Mutating a nanobody against a DUF2493 domain-containing protein

The target was a DUF2493 domain-containing protein: MRVAIIGSRSITMDAYEDMVRFIPRGASEIVSGGAEGADQLAAEYARRASLPLKVFRPDYTRGGKSAPLQRNIQIVRYSDYVLALWDGRSRGTAHVIHHCIQEYTPIHVLIIRDGKLAETLFGQEDGHLLCPSAE

The starting binder was a nanobody, numbered sequentially along its chain: QVQLVESGGGLVQSGDSLRLSCTASGRTAGILRMGWYRQAPGKRRELVADILIGGSAYYADSVKGRFTISRDNTKDTVYLQMNSLKPEDTAVYYCNALDLLGFEEYWGKGTQVTVSS

A model of the two together, with the target as the first chain:
Amino acid sequence: MRVAIIGSRSITMDAYEDMVRFIPRGASEIVSGGAEGADQLAAEYARRASLPLKVFRPDYTRGGKSAPLQRNIQIVRYSDYVLALWDGRSRGTAHVIHHCIQEYTPIHVLIIRDGKLAETLFGQEDGHLLCPSAE
Amino acid sequence: QVQLVESGGGLVQSGDSLRLSCTASGRTAGILRMGWYRQAPGKRRELVADILIGGSAYYADSVKGRFTISRDNTKDTVYLQMNSLKPEDTAVYYCNALDLLGFEEYWGKGTQVTVSS
């Protein structure tokens, strides 16, 4: 299972232990955007778990200002499951969540406030994760 | 496809309270975040508070401890309880909603809050 771990640039290592609890057991490859924040937690998990890390970087020569959004689409299409660490505000992470919904890609969203898990959205259900999970 | 209608604004004295509401209508199933921005004359629009569908709230430092945001998901309505109002709180207050299904952000027309000394 290819697991993307992505999210806001504001996410710090304080969220690492919370994040690990939500990584599927069948993860065989970690996928990242290579940015700061949540993407650094993805790299650290892949290192500690001795899993391959696949990094998708924006290609500004082809995409210009839309390169990060196009990279997000590549991540969603490559991955079997998306774990998103979101500060509730960043639009880049909101774009990934939206694209997962549109393409029926399984996603779990961890809302991180002050370095800690505050709530979760689109929890584990059989089939599609289109309905928000309320805490 | 989403419409936001604010209510509850008005003229009050310093130290008073007001409660704003904003109701979303239309294709509301994808609305994850609702909140309030404000804009005083000659100033930039600023975030006051927002709340996610699960209840996680954020407040600007200038309103912490005085304002409380809440949300009724069965009515697609967000509330802002504004206590201990100050003249500096005078602004047009705008409802905002983030729809993740359509990847759209929606704005209300605004409601005036005026706090006299």

All structures and binding outcomes here were predicted from models of the complex, not measured.

Round 1 tried L32E in the binder's CDR1 loop, where leucine rested against target W86 and L121. Predicted binding after the mutation was essentially unchanged, and the starting design remained the running best. Glutamate kept those contacts but sat near the negative charge of target E119, while binder L100 lost touch with target I97. The glutamate's carbon stem may have replaced enough of the leucine's packing to compensate.

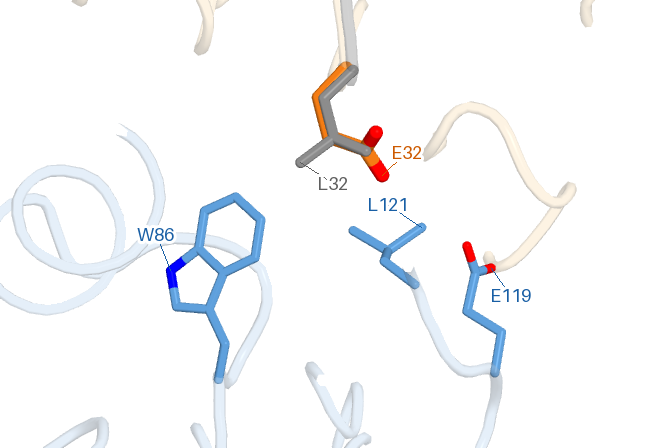
L32E is shown with the old side chain in gray, the new one in orange, and target W86, E119 and L121 in blue. In every panel, a dashed line is a polar contact in that particular model; the text follows the consensus of the predictions, so the two can differ.

Round 2 made G102R in the binder's CDR3 loop, at a glycine that only grazed target H98. Under this mutation the modelled interface became stronger, and the design became the running best. Arginine made no more contact than glycine had, so the contacts did not explain the gain. One possibility is that replacing a very flexible residue steadied the loop.

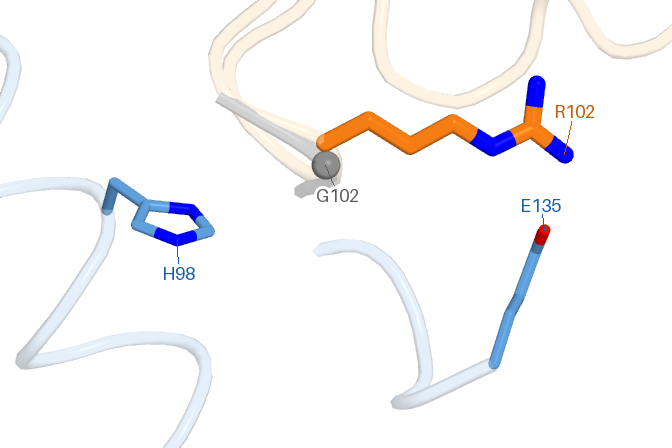
G102R is shown with target H98 and E135.

Round 3 introduced F103G next door, where the binder's phenylalanine lay against target R91, A94, H95 and H98. The prediction was a large regression from the running best. Glycine offered only a backbone hydrogen bond to H98, and new packing of binder Y58 on target R89 and binder L101 on target L130 did not compensate. The ring probably mattered because it covered a broad patch of the target's helix.

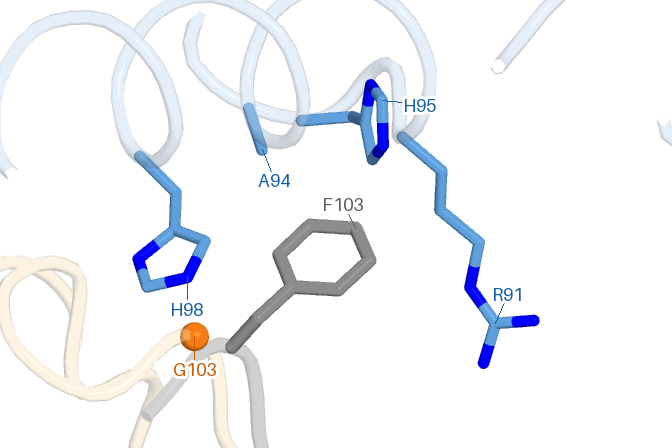
F103G is shown with target R91, A94, H95 and H98.

Round 4 tested R102H, replacing the binder arginine that brushed target H98. Applied to the running best, it was about neutral for predicted binding, and arginine stayed. Histidine touched H98 just as lightly. Since histidine is mostly uncharged at neutral pH, the result suggested that a full positive charge was not essential here.

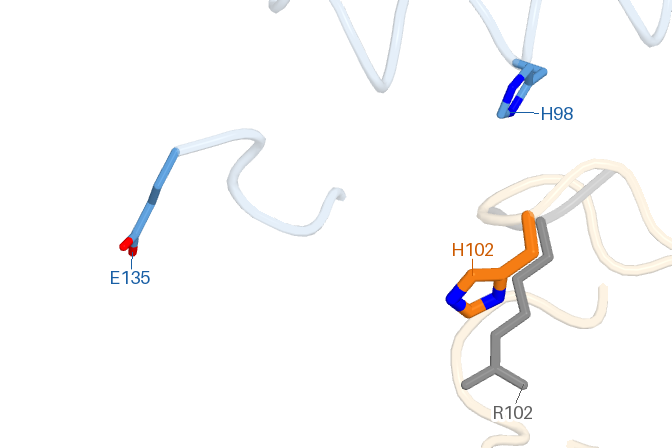
R102H is shown with target H98 and E135.

Round 5 brought L98D, at a CDR3 leucine that leaned on target W86. It hurt predicted binding badly and was dropped. Aspartate found no lasting partner, and binder R33 lost its hydrogen bond to the backbone of target G88. A short, charged side chain is costly to take out of water and was probably a poor substitute for leucine against a tryptophan ring.

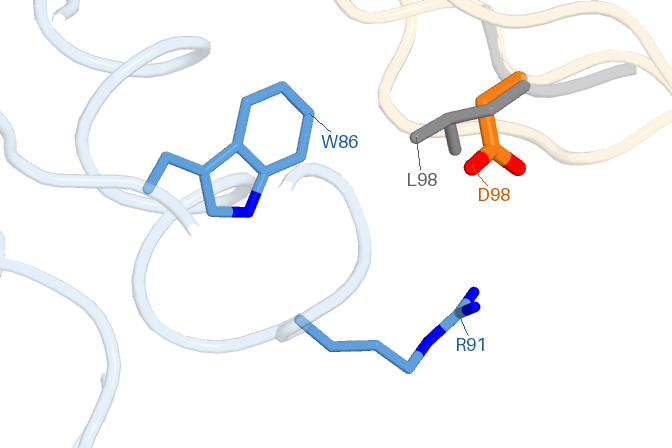
L98D is shown with target W86 and R91.

Round 6 tried F103N on the binder ring that covered target R91, A94, H95 and H98. Following the mutation, the complex was predicted to be far less stable, so phenylalanine was kept. Asparagine packed against H98 alone. Like glycine, it seemed to lack the broad nonpolar surface needed to span this part of the helix.

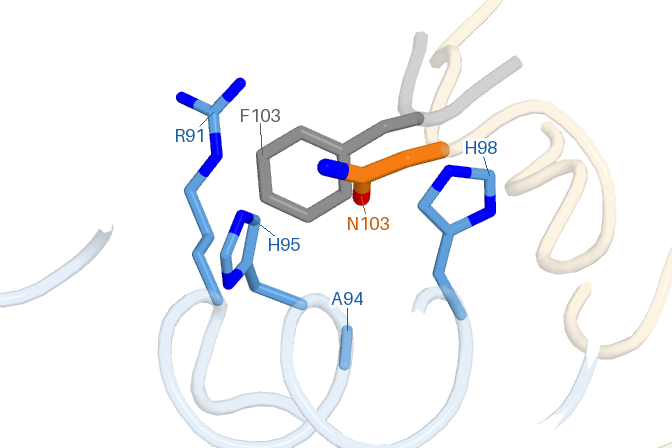
F103N is shown with target R91, A94, H95 and H98.

Round 7 moved to the binder's CDR2 loop with S56D, where serine lay against target E119 and made a backbone hydrogen bond to it. Predicted binding was reduced, and serine stayed. Aspartate preserved those contacts and added packing and a salt bridge with target R113, but it also placed a negative charge beside E119. That repulsion may have outweighed the new attraction, since a charge responds to all its neighbors.

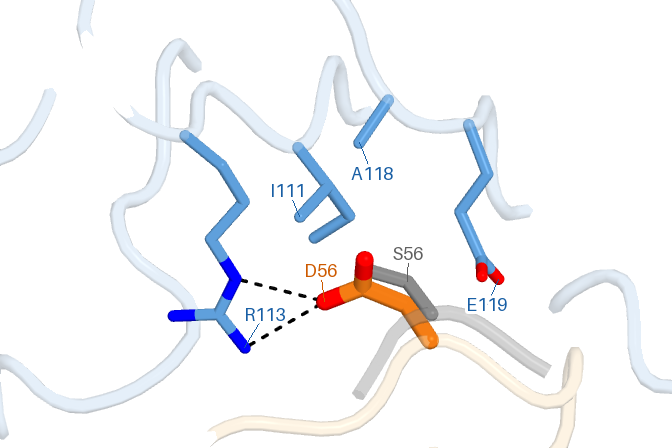
S56D is shown with target I111, R113, A118 and E119.

Round 8 made L52M, at a CDR2 leucine in contact with target I111. The computed interface became stronger, and this design, carrying G102R+L52M, became the running best. Methionine kept I111 and also reached target W86 and G88, while binder S56 gained a hydrogen bond to target E119. The longer, more flexible side chain probably filled this largely nonpolar patch more completely.

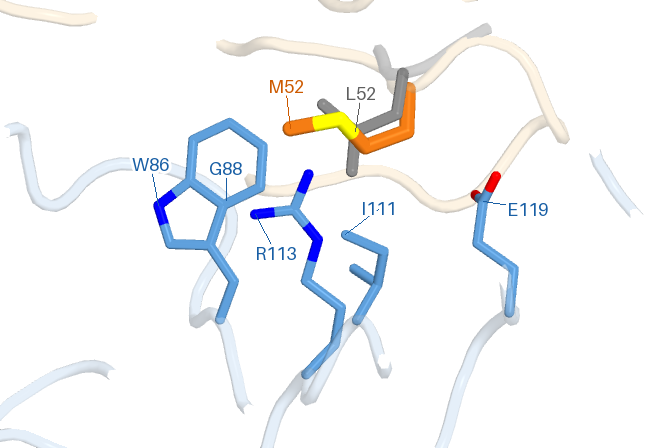
L52M is shown with target W86, G88, I111, R113 and E119.

Round 9 tested M52V, replacing the binder methionine that spanned target W86, G88 and I111. The model gave a regression from the running best, so methionine was retained. Valine touched I111 and target E119 but no longer W86 or G88. Leucine, methionine and valine are all hydrophobic, so reach was the likelier distinction among them.

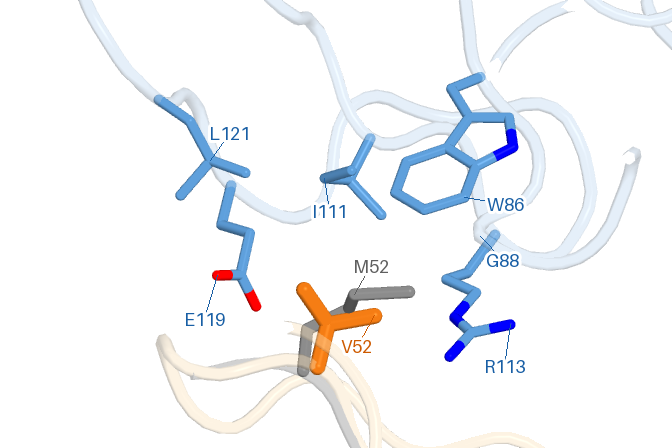
M52V is shown with target W86, G88, I111 and E119.

Round 10 introduced R102P, at the CDR3 arginine that skimmed target H98. Applied to the running best, it strongly disfavored predicted binding and was set aside. Proline had no persistent target contact, and packing was lost between binder L32 and target L121, binder M52 and target G88, and binder L100 and target W86. Proline restricts the backbone and lacks an amide hydrogen, so it may have distorted the loop and shifted the binder's seating.

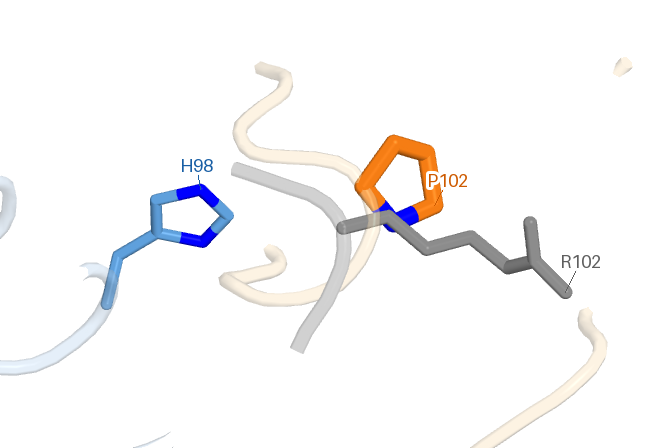
R102P is shown with target H98.

Round 11 turned to R102K, exchanging the same arginine at the edge of target H98. It made little difference to predicted binding, and arginine remained. Lysine also only grazed H98. With arginine, histidine and lysine about equal, and glycine and proline behind them, this position seemed to act through loop shape more than through a specific contact.

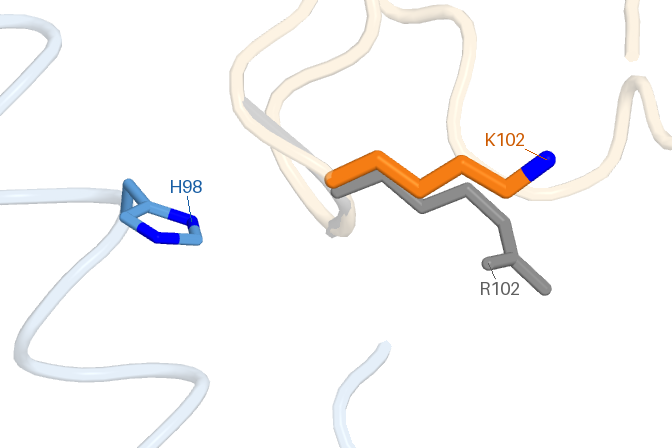
R102K is shown with target H98.

Round 12 made D50A in CDR2, where the binder's aspartate formed salt bridges with target R89 and R113. Following the mutation, the modelled complex was much less stable, and aspartate was kept. Alanine held no steady contact, and binder M52 slipped off target G88, although binder A57 gained a backbone hydrogen bond to R113. Losing the negative charge that paired with the arginines was the likely cost.

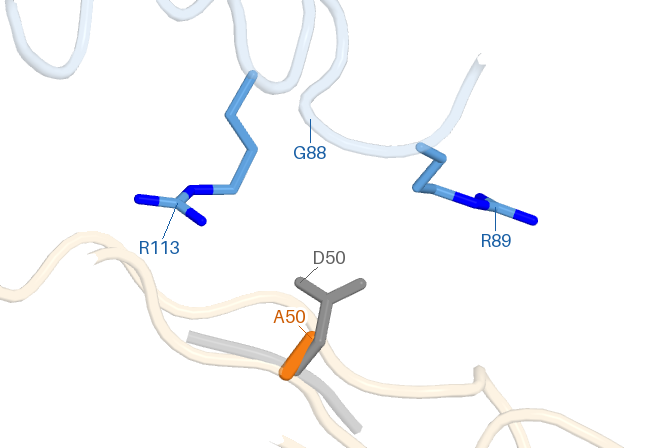
D50A is shown with target G88, R89 and R113.

Round 13 tried D50Q on that same partner of target R89 and R113. Predicted binding afterward was greatly reduced, and the running best stood. Glutamine lay against R89 and hydrogen bonded to the backbone of target G88. Binder A57, Y58 and F103 gained contacts, while binder M52 lost target G88 and binder G55 lost its backbone bond to target E119. A neutral amide apparently could not replace the charge, even with new contacts around it.

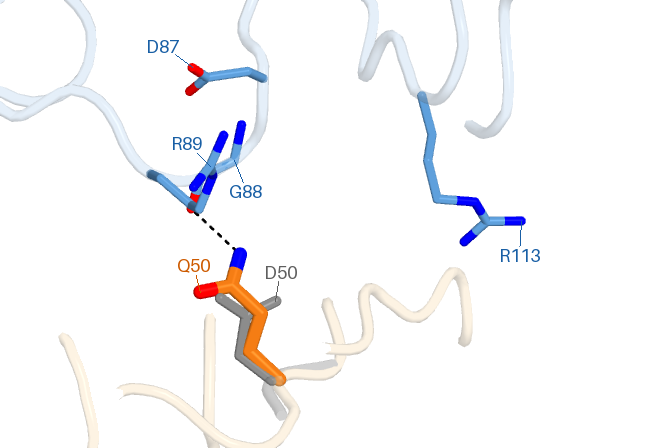
D50Q is shown with target D87, G88, R89 and R113.

Round 14 applied F103G to the binder now carrying M52, in which the ring contacted target A94, H95 and H98. The predicted interface became weaker, and phenylalanine stayed. Glycine again made only a backbone hydrogen bond to H98, and binder L32, M52 and S56 lost packing against target W86, G88 and E119, respectively. The penalty was milder than in round 3, but the ring seemed useful in both settings.

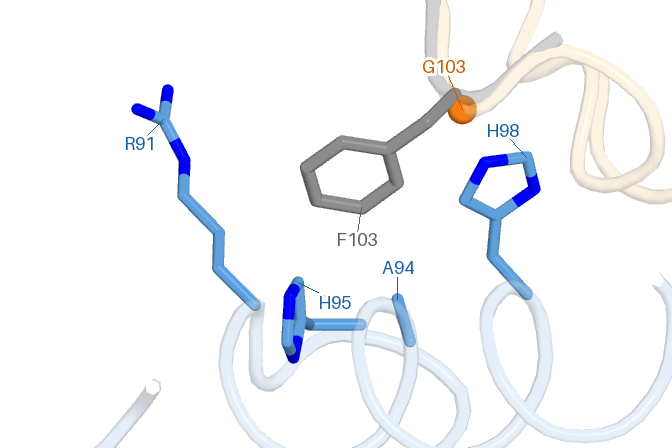
F103G is shown with target R91, A94, H95 and H98.

Round 15 tested G54L, at a CDR2 glycine that made a backbone hydrogen bond to target E119. The computed result fell behind the running best and was not carried forward. Leucine kept the bond and added packing against target E119 and L121, and binder M52 gained contact with target R113. These contacts did not explain the decline. Glycine may have allowed a backbone turn that leucine adopted less easily.

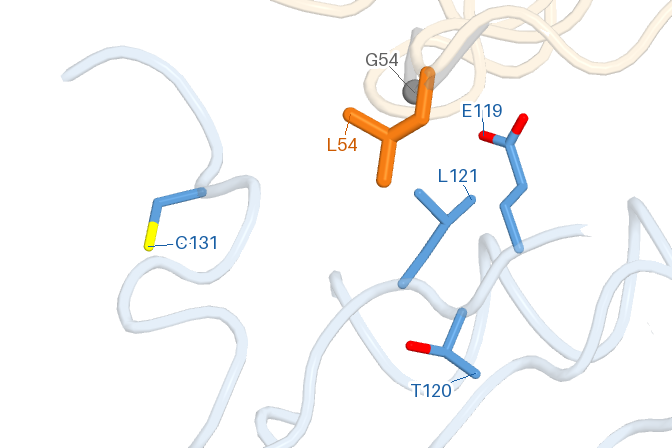
G54L is shown with target E119, T120, L121 and C131.

Round 16 introduced D50G, at the binder aspartate bridging target R89 and R113. Applied to the running best, it heavily disfavored predicted binding and was discarded. Glycine made no stable contact. Binder Y58 gained packing on R89 as binder L47 lost it, and binder M52 and G55 lost their links to target G88 and E119, respectively. Alanine, glutamine and glycine differ in size and polarity, so their shared lack of charge was the simplest explanation.

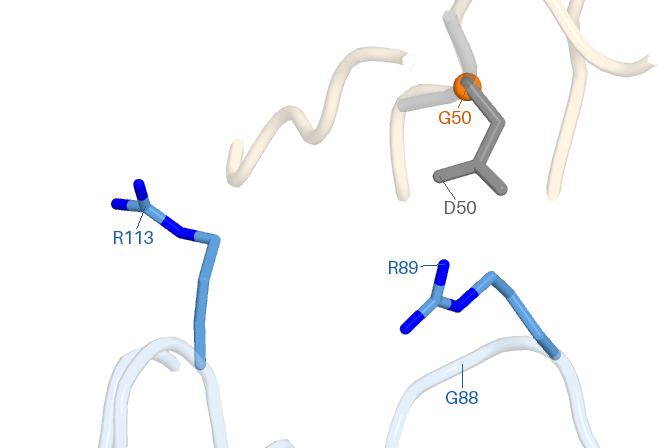
D50G is shown with target G88, R89 and R113.

Round 17 brought Y58W, at a CDR2 tyrosine that scarcely reached target R113. It left predicted binding about the same, and tyrosine was kept. Tryptophan packed against target R89 and R113. Aromatic rings often sit well against arginine, but any benefit here may have been offset by the cost of fitting a larger ring.

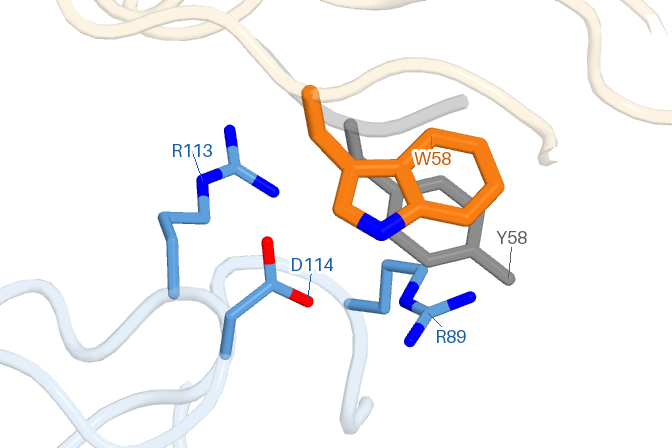
Y58W is shown with target R89, R113 and D114.

Round 18 made Y58M, replacing the same tyrosine on the fringe of target R113. Following the mutation, the complex was predicted to be about equally stable, and the running best was unchanged. Methionine settled against R113, while binder M52 lost contact with target G88. The position appeared to tolerate different large side chains without rewarding their extra packing.

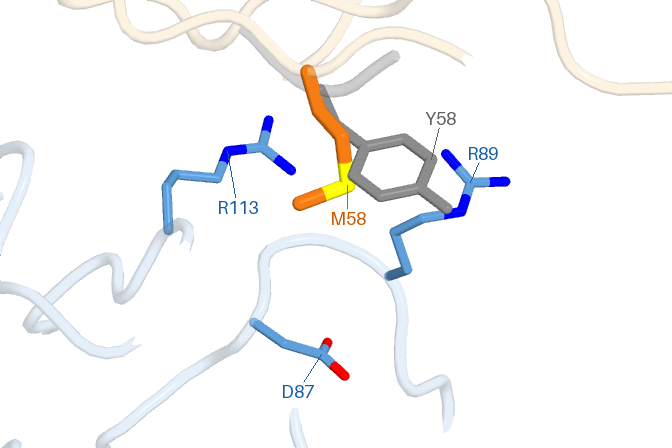
Y58M is shown with target D87, R89 and R113.

The best design overall carried G102R+L52M. It was predicted to bind far better than the starting nanobody, and its interface was modelled with confidence.

Its sequence was: QVQLVESGGGLVQSGDSLRLSCTASGRTAGILRMGWYRQAPGKRRELVADIMIGGSAYYADSVKGRFTISRDNTKDTVYLQMNSLKPEDTAVYYCNALDLLRFEEYWGKGTQVTVSS

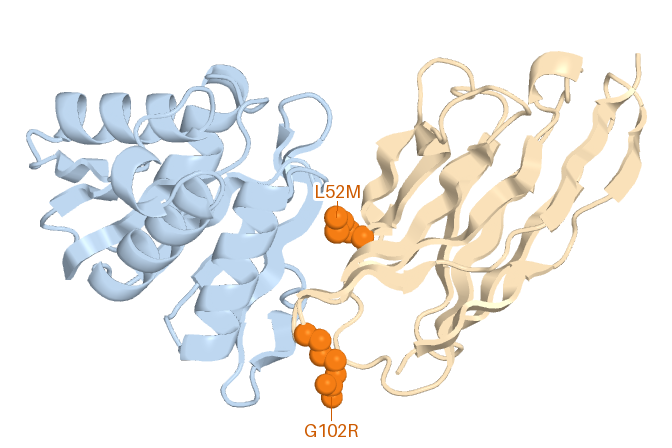
The whole final complex is shown with the target in pale blue, the binder in pale orange, and the side chains changed by G102R+L52M as orange spheres.

Taken together, the predictions favored a binder with a negative charge at position 50 to meet target R89 and R113, and a broad hydrophobic ring at 103 to cover target A94, H95 and H98. Around target W86 they favored nonpolar side chains, with leucine at binder position 98 and a long methionine at 52 that also reached target G88 and I111. Backbone hydrogen bonds from binder G54, G55 and S56 to target E119, and from binder L100 and L101 to target H98, supported the modelled interface. So did a salt bridge from binder E105 to target R91, though its importance was not tested.

At binder position 102, the predictions favored arginine, lysine or histidine over glycine and strongly disfavored proline, while positions 32 and 58 tolerated the substitutions tried. On the binder, they argued against neutralizing D50, shrinking F103 or M52, putting aspartate at 98 or 56, and replacing G54 with a bulky residue, even where the change added contacts with the target.